Target, 50S ribosomal protein L19 from unclassified Elusimicrobiota: MHIDIEKLSLEELLELNRRVVRRIDYLHSLKTRVHLDRFEPGDSVSFQSDGHAVRGLVVRVNSKTLSIRTKDAHWNIHPRFVTKLPETGGKAPPVLEELGTKSNKPKQDK

Starting nanobody (VHH): QVQLVESGGGLVQAEGSLRLSCLVSGDTLSRYSAGWYRQAPGKQREFVARIIPSDETFYADSVRGRFTISKDNSKKTLYLQMGSLQPEDTAVYYCRLARTTQYWGQGTQVTVSS

Predicted complex (target, then binder):
């Protein structure tokens, strides 16, 4: 598609800008919904705040954000900035599945 | 191997109550995030309630205040107490356990008549 903006009047440019902004906002809202669908209440998550990883629990999935409770605070964070952590029996590392040592992957340790 | 068997579904009149049970075999219930999900015909499966290993509970907005999730680790059983039931609660209810791997039951039908 090709639009010749130099042939538009000021009024036409202002209306085009309004329509472009609305279309961009709509497309962002669709992407936000896809991100939100990856989460549900009770998920363990992390996000960056002031250069540090902060961990918390999702307490609610809102229309545009996740409500996350951390140790010290309640946050509303856009889902694109939130990472889902593994569901473990506490804060155990990702290797909880190997507590029973059923994995037979060779250990490379010399 | 972990197996989940739901029971307690049935036909109930609006404003009635039901208690669903999910019996867990093959592992310790307390190690899992345990939850209930439901699927009405022609709709996507949706989250209903979850209890995590710390015993904290979470609910979908549509059931908050009417449903209560609980568990009895010694009986390896997850429960969903459903009160003030409405026709919109009609669905197949599924039990789920999740850790690094997730397990699902086969579901129990709940039908709420008006």
């Amino acid at each position: 598609m090709h639009i010749d903006i130099e042939k538009l009047s000021l009024e036409e440019l202002l209306e085009l800008n309004r329509r472009v902004v609305r279309r961009i906002d709509y497309l962002h809202s669709l992407k936000t919904r896809v991100h939100l669908d990856r989460f549900e209440p009770g998920d363990s998550v992390s996000f960056q705040s002031d250069g540090h990883a902060v961990r918390g629990l999702v307490v609610r999935v809102n229309s545009k954000t996740l409500s996350i409770r951390t140790k010290d605070a309640h946050w509303n964070i856009h889902p694109r900035f939130v990472t889902k952590l593994p569901e473990t029996g506490g804060k155990a590392p990702p290797v909880l599945e190997e507590l029973g040592t059923k994995s037979n992957k060779p250990k490379q340790d010399k | 191997q972990v197996q989940l068997v739901e029971s307690g579904g049935g036909l109930v009149q609006a404003e009635g109550s039901l208690r669903l049970s999910c019996l867990v075999s093959g592992d310790t219930l307390s190690r899992y995030s345990a939850g209930w999900y439901r699927q009405a015909p022609g709709k996507q499966r949706e989250f209903v309630a979850r209890i995590i290993p710390s015993d904290e509970t979470f609910y979908a907005d549509s059931v908050r205040g009417r449903f209560t999730i609980s568990k009895d680790n010694s009986k390896k059983t997850l429960y969903l107490q459903m009160g003030s039931l409405q026709p919109e609660d009609t669905a197949v209810y599924y039990c789920r356990l999740a850790r690094t791997t997730q397990y699902w039951g086969q579901g129990t039908q709940v039908t709420v008549s008006s």

All structures and binding effects here are computed, and none is a laboratory measurement. Numbering runs sequentially along each chain rather than following an antibody scheme.

The site mixes charged and nonpolar surface. Binder Arg50 in CDR2 forms salt bridges with target Glu40, Asp43 and Glu87, while binder Phe58 rests against target Pro41, Gly42 and Val59. Binder Glu56 and Asp61 pair with target Arg69 and Arg60, respectively. Each candidate is compared with the baseline, the best design so far.

## Candidate 1: Thr28Asp

What Thr28Asp does to predicted binding is essentially nothing. Neither side chain at this CDR1 position holds onto the target. Binder Ile52 and Arg96 lose contacts elsewhere without evident cost, and the baseline stays.

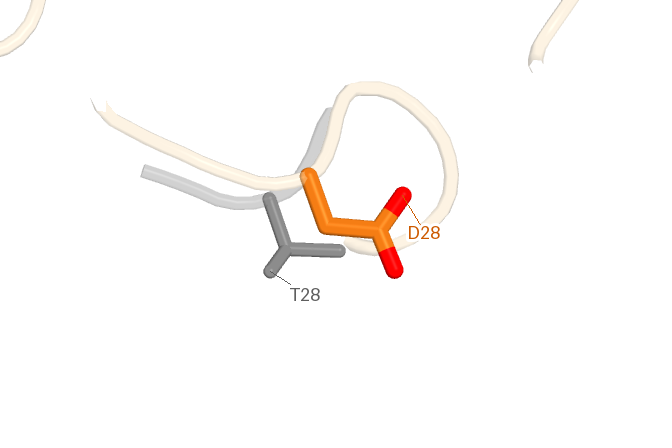
Thr28Asp, with the old side chain gray and the new one orange; target residues, blue in close-ups, are too distant to appear. Here and below, any dashes link polar atoms that lie close in one sampled model; the description keeps to bonds found in a majority of the models.

## Candidate 2: Ser33Thr/Pro53Gly/Glu56His/Arg96His

Set against the baseline, this variant has inferior predicted binding and no reliable pose. The histidines replace the binder's salt-bridge partners for target Arg69 and Glu40, and glycine replaces a rigid proline lying against target Gly89. Any of these could contribute.

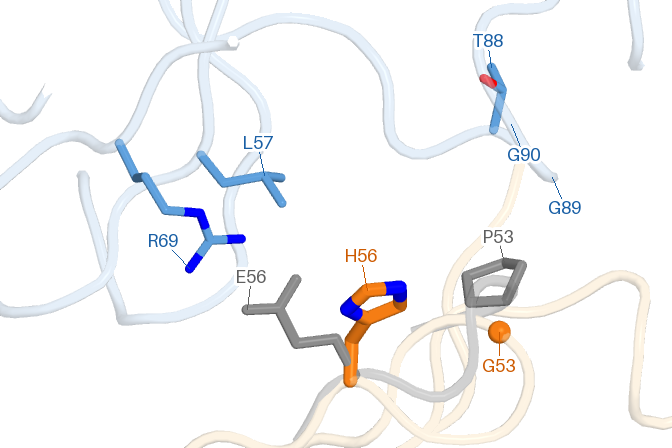
Glu56His and Pro53Gly overlaid on the baseline pose, near target Leu57, Arg69 and Gly89.

## Candidate 3: Ala98Ser/Thr101Arg

The binder with Ala98Ser/Thr101Arg is a stronger predicted hit and becomes the baseline. In CDR3, Ala98 only grazes target Glu87, whereas serine's hydroxyl hydrogen-bonds to it. Binder position 101 has no stable contact before or after, and Ile52 slips off target Leu57. The new bond is a plausible cause, though neither change is tested alone.

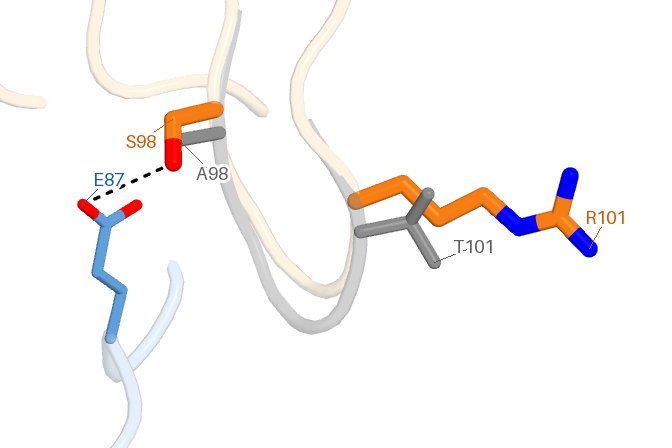
Ala98Ser and Thr101Arg with target Glu87.

## Candidate 4: Arg50Asn/Ser54Thr/Phe58Arg/Ser98Asp

The predicted binding outcome for this set is a large loss, with no trustworthy pose. The binder gives up Arg50's salt bridges and Phe58's nonpolar packing, and its hydrogen-bond donor to target Glu87 becomes a potentially repelling acid. The blame cannot be divided here.

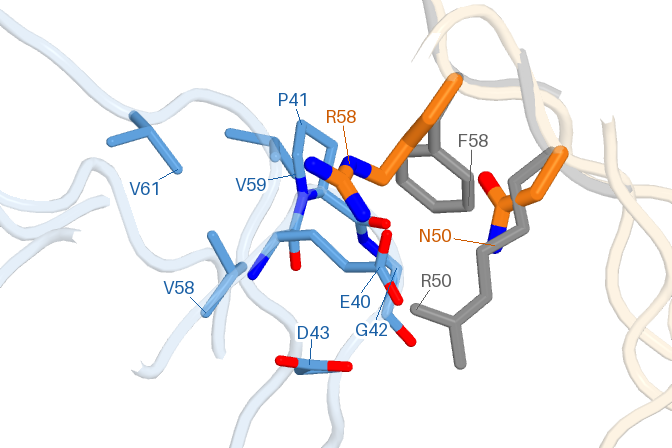
Arg50Asn and Phe58Arg overlaid on the baseline pose, near target Glu40, Pro41, Asp43 and Val59.

## Candidate 5: Arg31Ser/Asp55Gly/Ser98Ala/Arg101Thr

With these changes, the nanobody is predicted to bind more loosely. Both changes from candidate 3 are reversed, and the hydrogen bond to target Glu87 disappears. Binder positions 31, 55 and 101 make little or no contact either way, which supports a role for that bond without proving it.

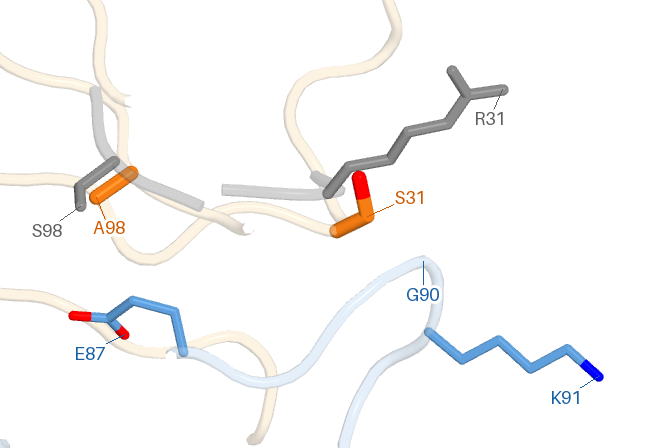
Arg31Ser and Ser98Ala with target Glu87, Gly90 and Lys91.

## Candidate 6: Arg99Gly

Arg99Gly improves predicted binding and is carried forward. The arginine only brushes target Glu87, and glycine itself makes just glancing contacts. The gains are nearby: binder Arg31 forms a backbone hydrogen bond with target Gly90, while binder Tyr32 and Thr100 settle against target Gly90 and Thr88, respectively. Removing bulk probably lets CDR1 and CDR3 fit this loop more closely.

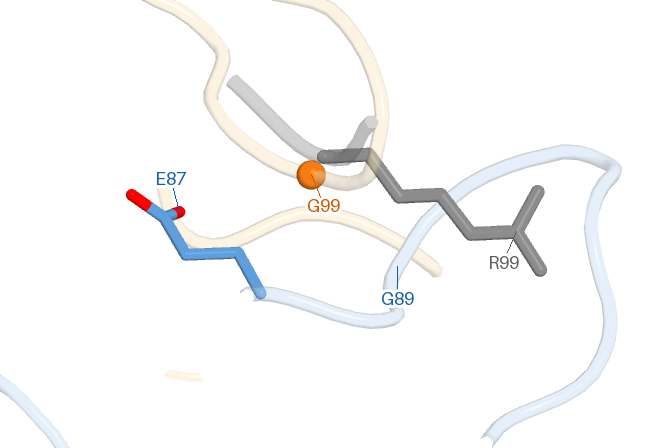
Arg99Gly with target Glu87 and Gly89.

## Candidate 7: Phe58Trp

Compared with the baseline, Phe58Trp shows far inferior predicted binding and cannot be placed reliably. Phenylalanine covers target Pro41, Gly42 and Val59. Tryptophan is also aromatic, so the likely problem is the size or shape of its ring system.

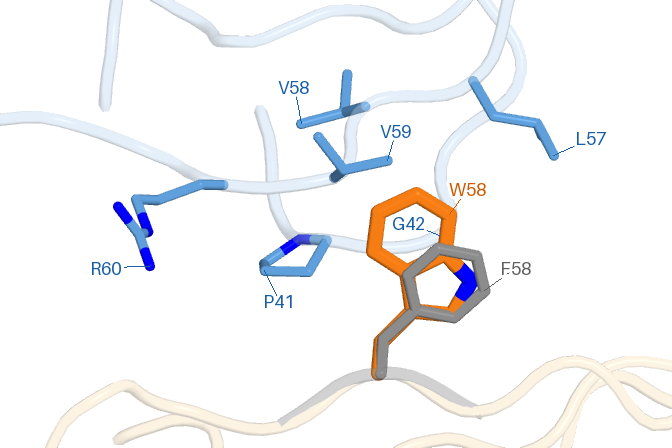
Phe58Trp overlaid on the baseline pose, near target Pro41, Gly42 and Val59.

## Candidate 8: Glu56Leu

The binder with Glu56Leu is a weaker predicted hit. It trades the salt bridge to target Arg69 for faint contact with target Leu57 and Leu99, and binder Thr100 loses its backbone hydrogen bond to target Gly89. Light nonpolar contact seems a poor substitute for the charge pair.

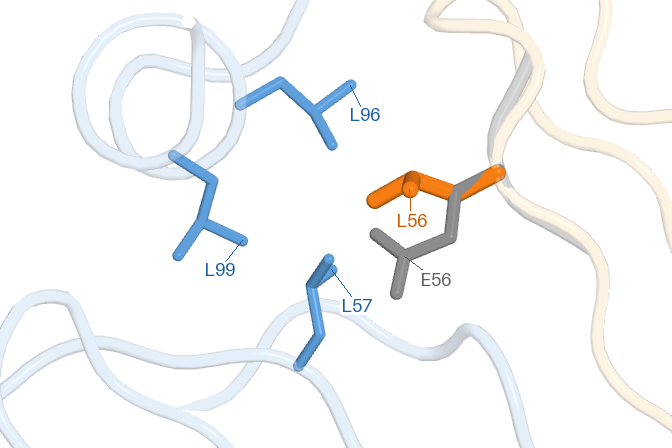
Glu56Leu near target Leu57, Leu96 and Leu99, with the old binder overlaid on the new pose.

## Candidate 9: Ile52Asn/Phe58Leu

For Ile52Asn/Phe58Leu, the computed outcome is a large loss in binding, and the pose is uncertain. Binder Ile52 only skims target Gly42 and Leu57, so losing the well-packed Phe58 ring is the likelier cause, although the polar asparagine may contribute.

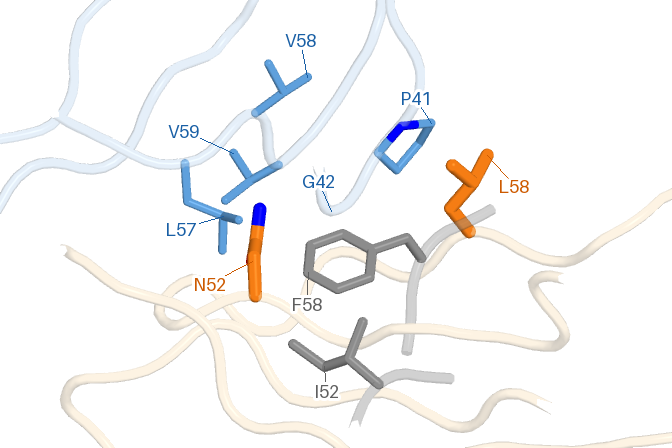
Phe58Leu and Ile52Asn with target Pro41, Gly42, Leu57 and Val59.

## Candidate 10: Arg31Ser/Ile52Phe/Glu56Tyr/Phe58Leu

This variant is expected to bind much more loosely, and no dependable pose emerges. It removes the acid facing target Arg69, the ring over target Pro41 and the arginine beside target Gly90. New aromatics at binder positions 52 and 56 evidently do not compensate.

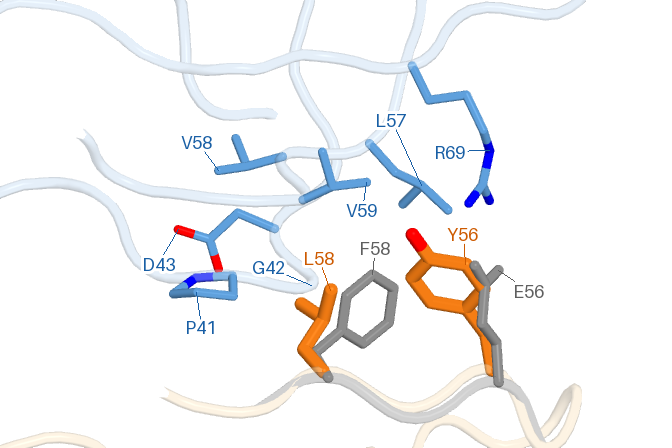
Phe58Leu and Glu56Tyr overlaid on the baseline pose, near target Pro41, Val59 and Arg69.

## Candidate 11: Ser33Lys

Ser33Lys does essentially nothing to predicted binding, so the baseline stays. Serine scarcely reaches target Glu87, while lysine forms a salt bridge with it and hydrogen-bonds to target Ser44 and the Gly42 backbone. However, binder Arg50 loses its own bridge to Glu87, and binder Asp61 loses packing against target Arg60. The gains and losses may cancel.

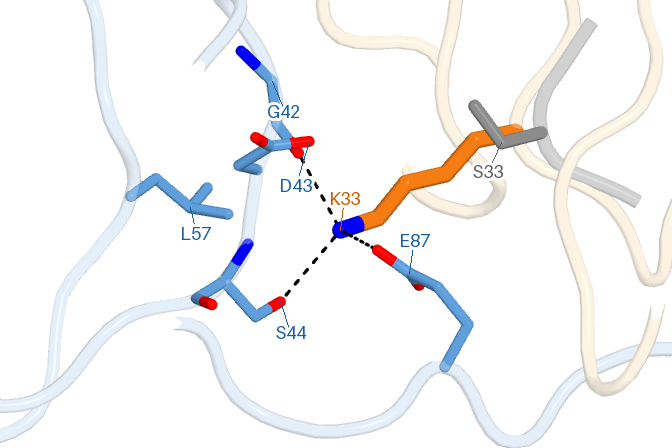
Ser33Lys with target Gly42, Ser44 and Glu87.

## Candidate 12: Glu56Asp

Set against the baseline, Glu56Asp is indistinguishable in predicted binding and is not kept. The shorter acid still pairs with target Arg69, and binder Ile52 and Phe58 gain contact with target Leu57. Taken with the leucine result, this suggests that charge matters more than length here.

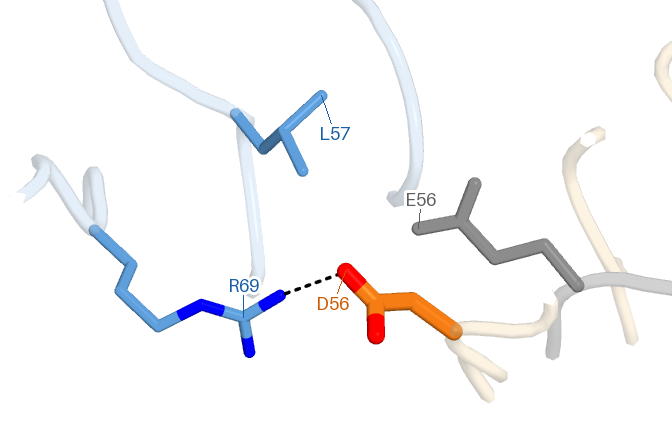
Glu56Asp with target Leu57 and Arg69.

## Candidate 13: Ser33Tyr/Ile52Tyr/Gly99Ser/Thr100Asn

This binder is a far weaker predicted hit, without a credible pose. Bulky tyrosines enter two positions that made only light contact. The CDR3 changes may also disturb the fit of binder position 100 against target Thr88 and Gly89, but no single cause can be assigned.

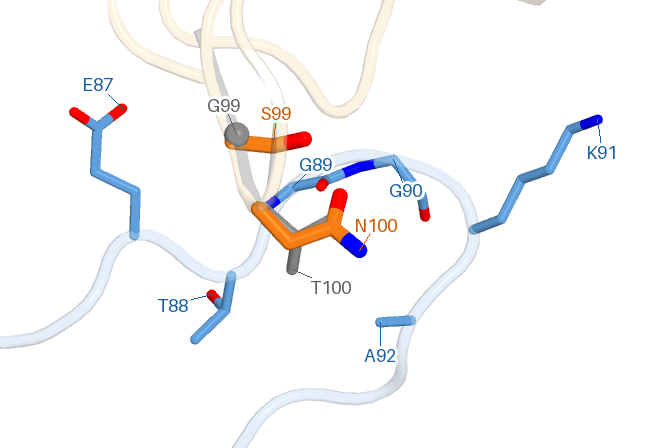
Thr100Asn and Gly99Ser overlaid on the baseline pose, along target Glu87 to Ala92.

## Candidate 14: Thr28Asp/Ser33Lys/Ser98Thr/Gln102Glu

The predicted binding outcome for this set is a gain, and all four changes join the baseline. Binder Lys33 again bonds to target Gly42 and Ser44 and takes over the Glu87 salt bridge from Arg50. Binder Thr98 leans on Glu87 instead of hydrogen-bonding to it, and binder Ile52 regains target Leu57.

Binder Asp28 has no lasting contact, while position 102 shifts from grazing target Glu87 to grazing Ser103 and Lys105. Thr28Asp and Ser33Lys were each neutral alone, so the benefit may come from the other changes or from the combination.

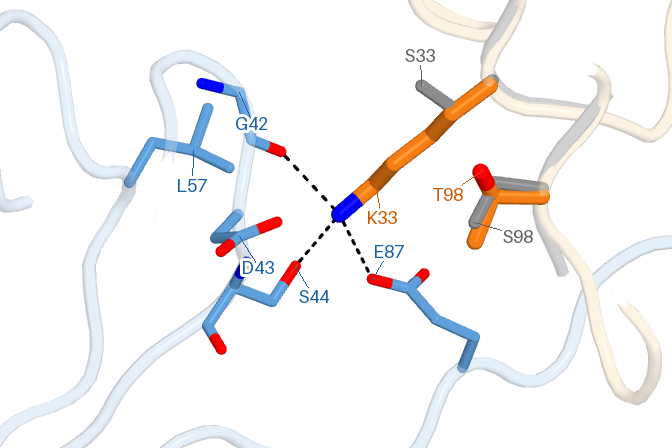
Ser33Lys and Ser98Thr near target Gly42, Ser44 and Glu87, with the old binder overlaid on the new pose.

## Candidate 15: Arg50Gln

With Arg50Gln, the nanobody is predicted to bind far more loosely and has no reliable placement. Arginine bridges target Glu40 and Asp43 and hydrogen-bonds to the Pro41 backbone. Glutamine can donate hydrogen bonds but is shorter and uncharged, which probably leaves this acidic patch poorly matched.

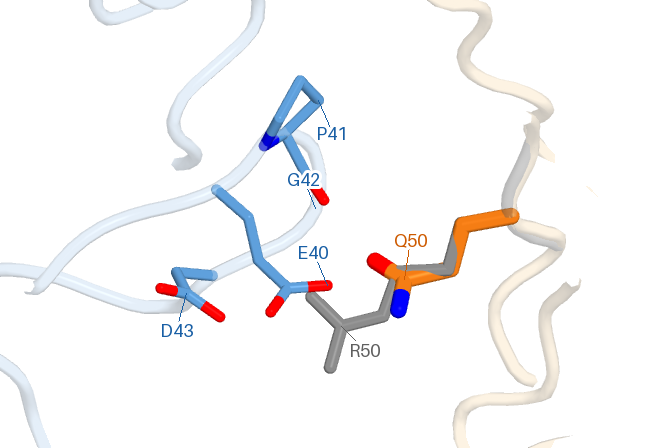
Arg50Gln overlaid on the baseline pose, near target Glu40 to Asp43.

## Candidate 16: Phe58Ser

Phe58Ser sharply reduces predicted binding and leaves the pose unresolved. A small polar side chain is unlikely to cover target Pro41, Gly42 and Val59. Since tryptophan also fares badly, this surface seems to need a nonpolar group of a particular size and shape.

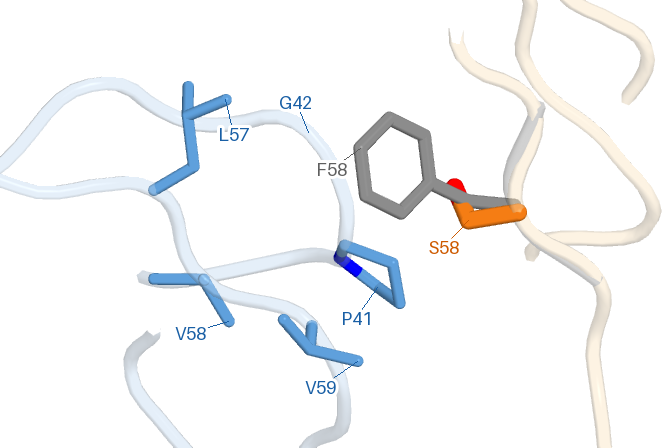
Phe58Ser overlaid on the baseline pose, near target Pro41, Gly42 and Val59.

## Candidate 17: Tyr32Asn/Thr100Tyr

Against the baseline, this pair's predicted binding is indistinguishable, and it is not adopted. Binder Tyr100 keeps the backbone bond to target Gly89 and extends its packing over Lys91, Ala92 and Pro93, but loses threonine's hydrogen bond to the Lys91 backbone. Binder positions 31 and 32 lose packing against target Gly90 as Asp27 gains it. Contact seems to be redistributed without net benefit.

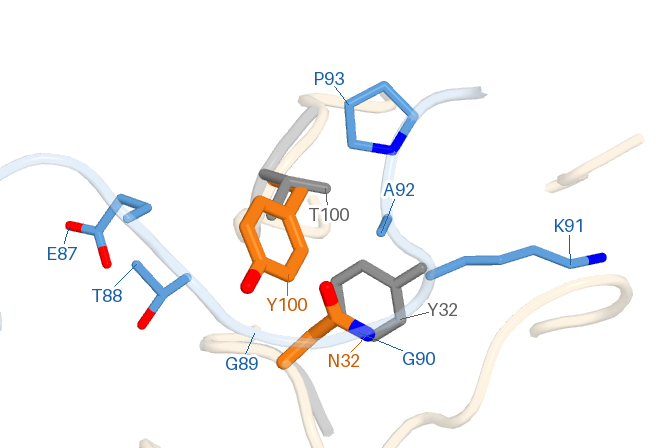
Thr100Tyr and Tyr32Asn along target Glu87 to Pro93.

## The resulting design

The best design overall is candidate 14: QVQLVESGGGLVQAEGSLRLSCLVSGDDLSRYKAGWYRQAPGKQREFVARIIPSDETFYADSVRGRFTISKDNSKKTLYLQMGSLQPEDTAVYYCRLTGTREYWGQGTQVTVSS

It carries Thr28Asp/Ser33Lys/Ala98Thr/Arg99Gly/Thr101Arg/Gln102Glu and is predicted to bind far better than the start, with moderate confidence in the modelled interface. Binder Arg101 now pairs with target Glu97, and framework residues including Arg45 and Trp104 lie against the target's C-terminal tail.

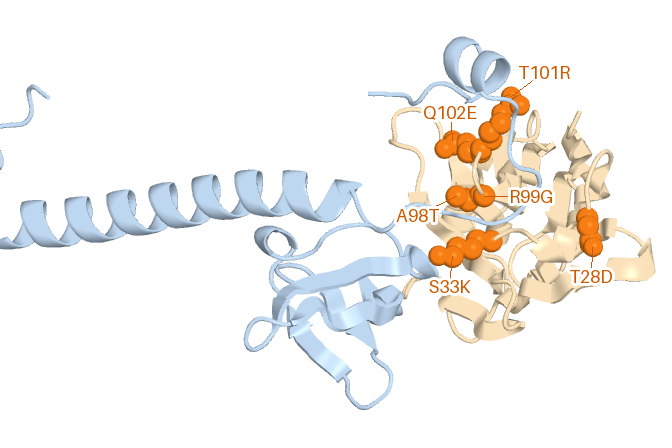
The final complex, with the target pale blue, the binder pale orange and side chains that differ from the start as orange spheres.

The predictions most clearly favor keeping three CDR2 features: arginine at 50 for target Glu40 and Asp43, phenylalanine at 58 for target Pro41, Gly42 and Val59, and either acid at 56 for target Arg69. They also favor glycine at binder position 99, apparently so that its neighbors can lie along target Thr88 to Lys91. Binder Lys33 and Thr98 suit target Glu87, though their benefit appears only within a combined change.

The predictions argue against neutralizing binder positions 50 or 56, resizing the side chain at 58, or restoring bulk at 99. Extra contacts offer little predicted benefit when they displace existing ones.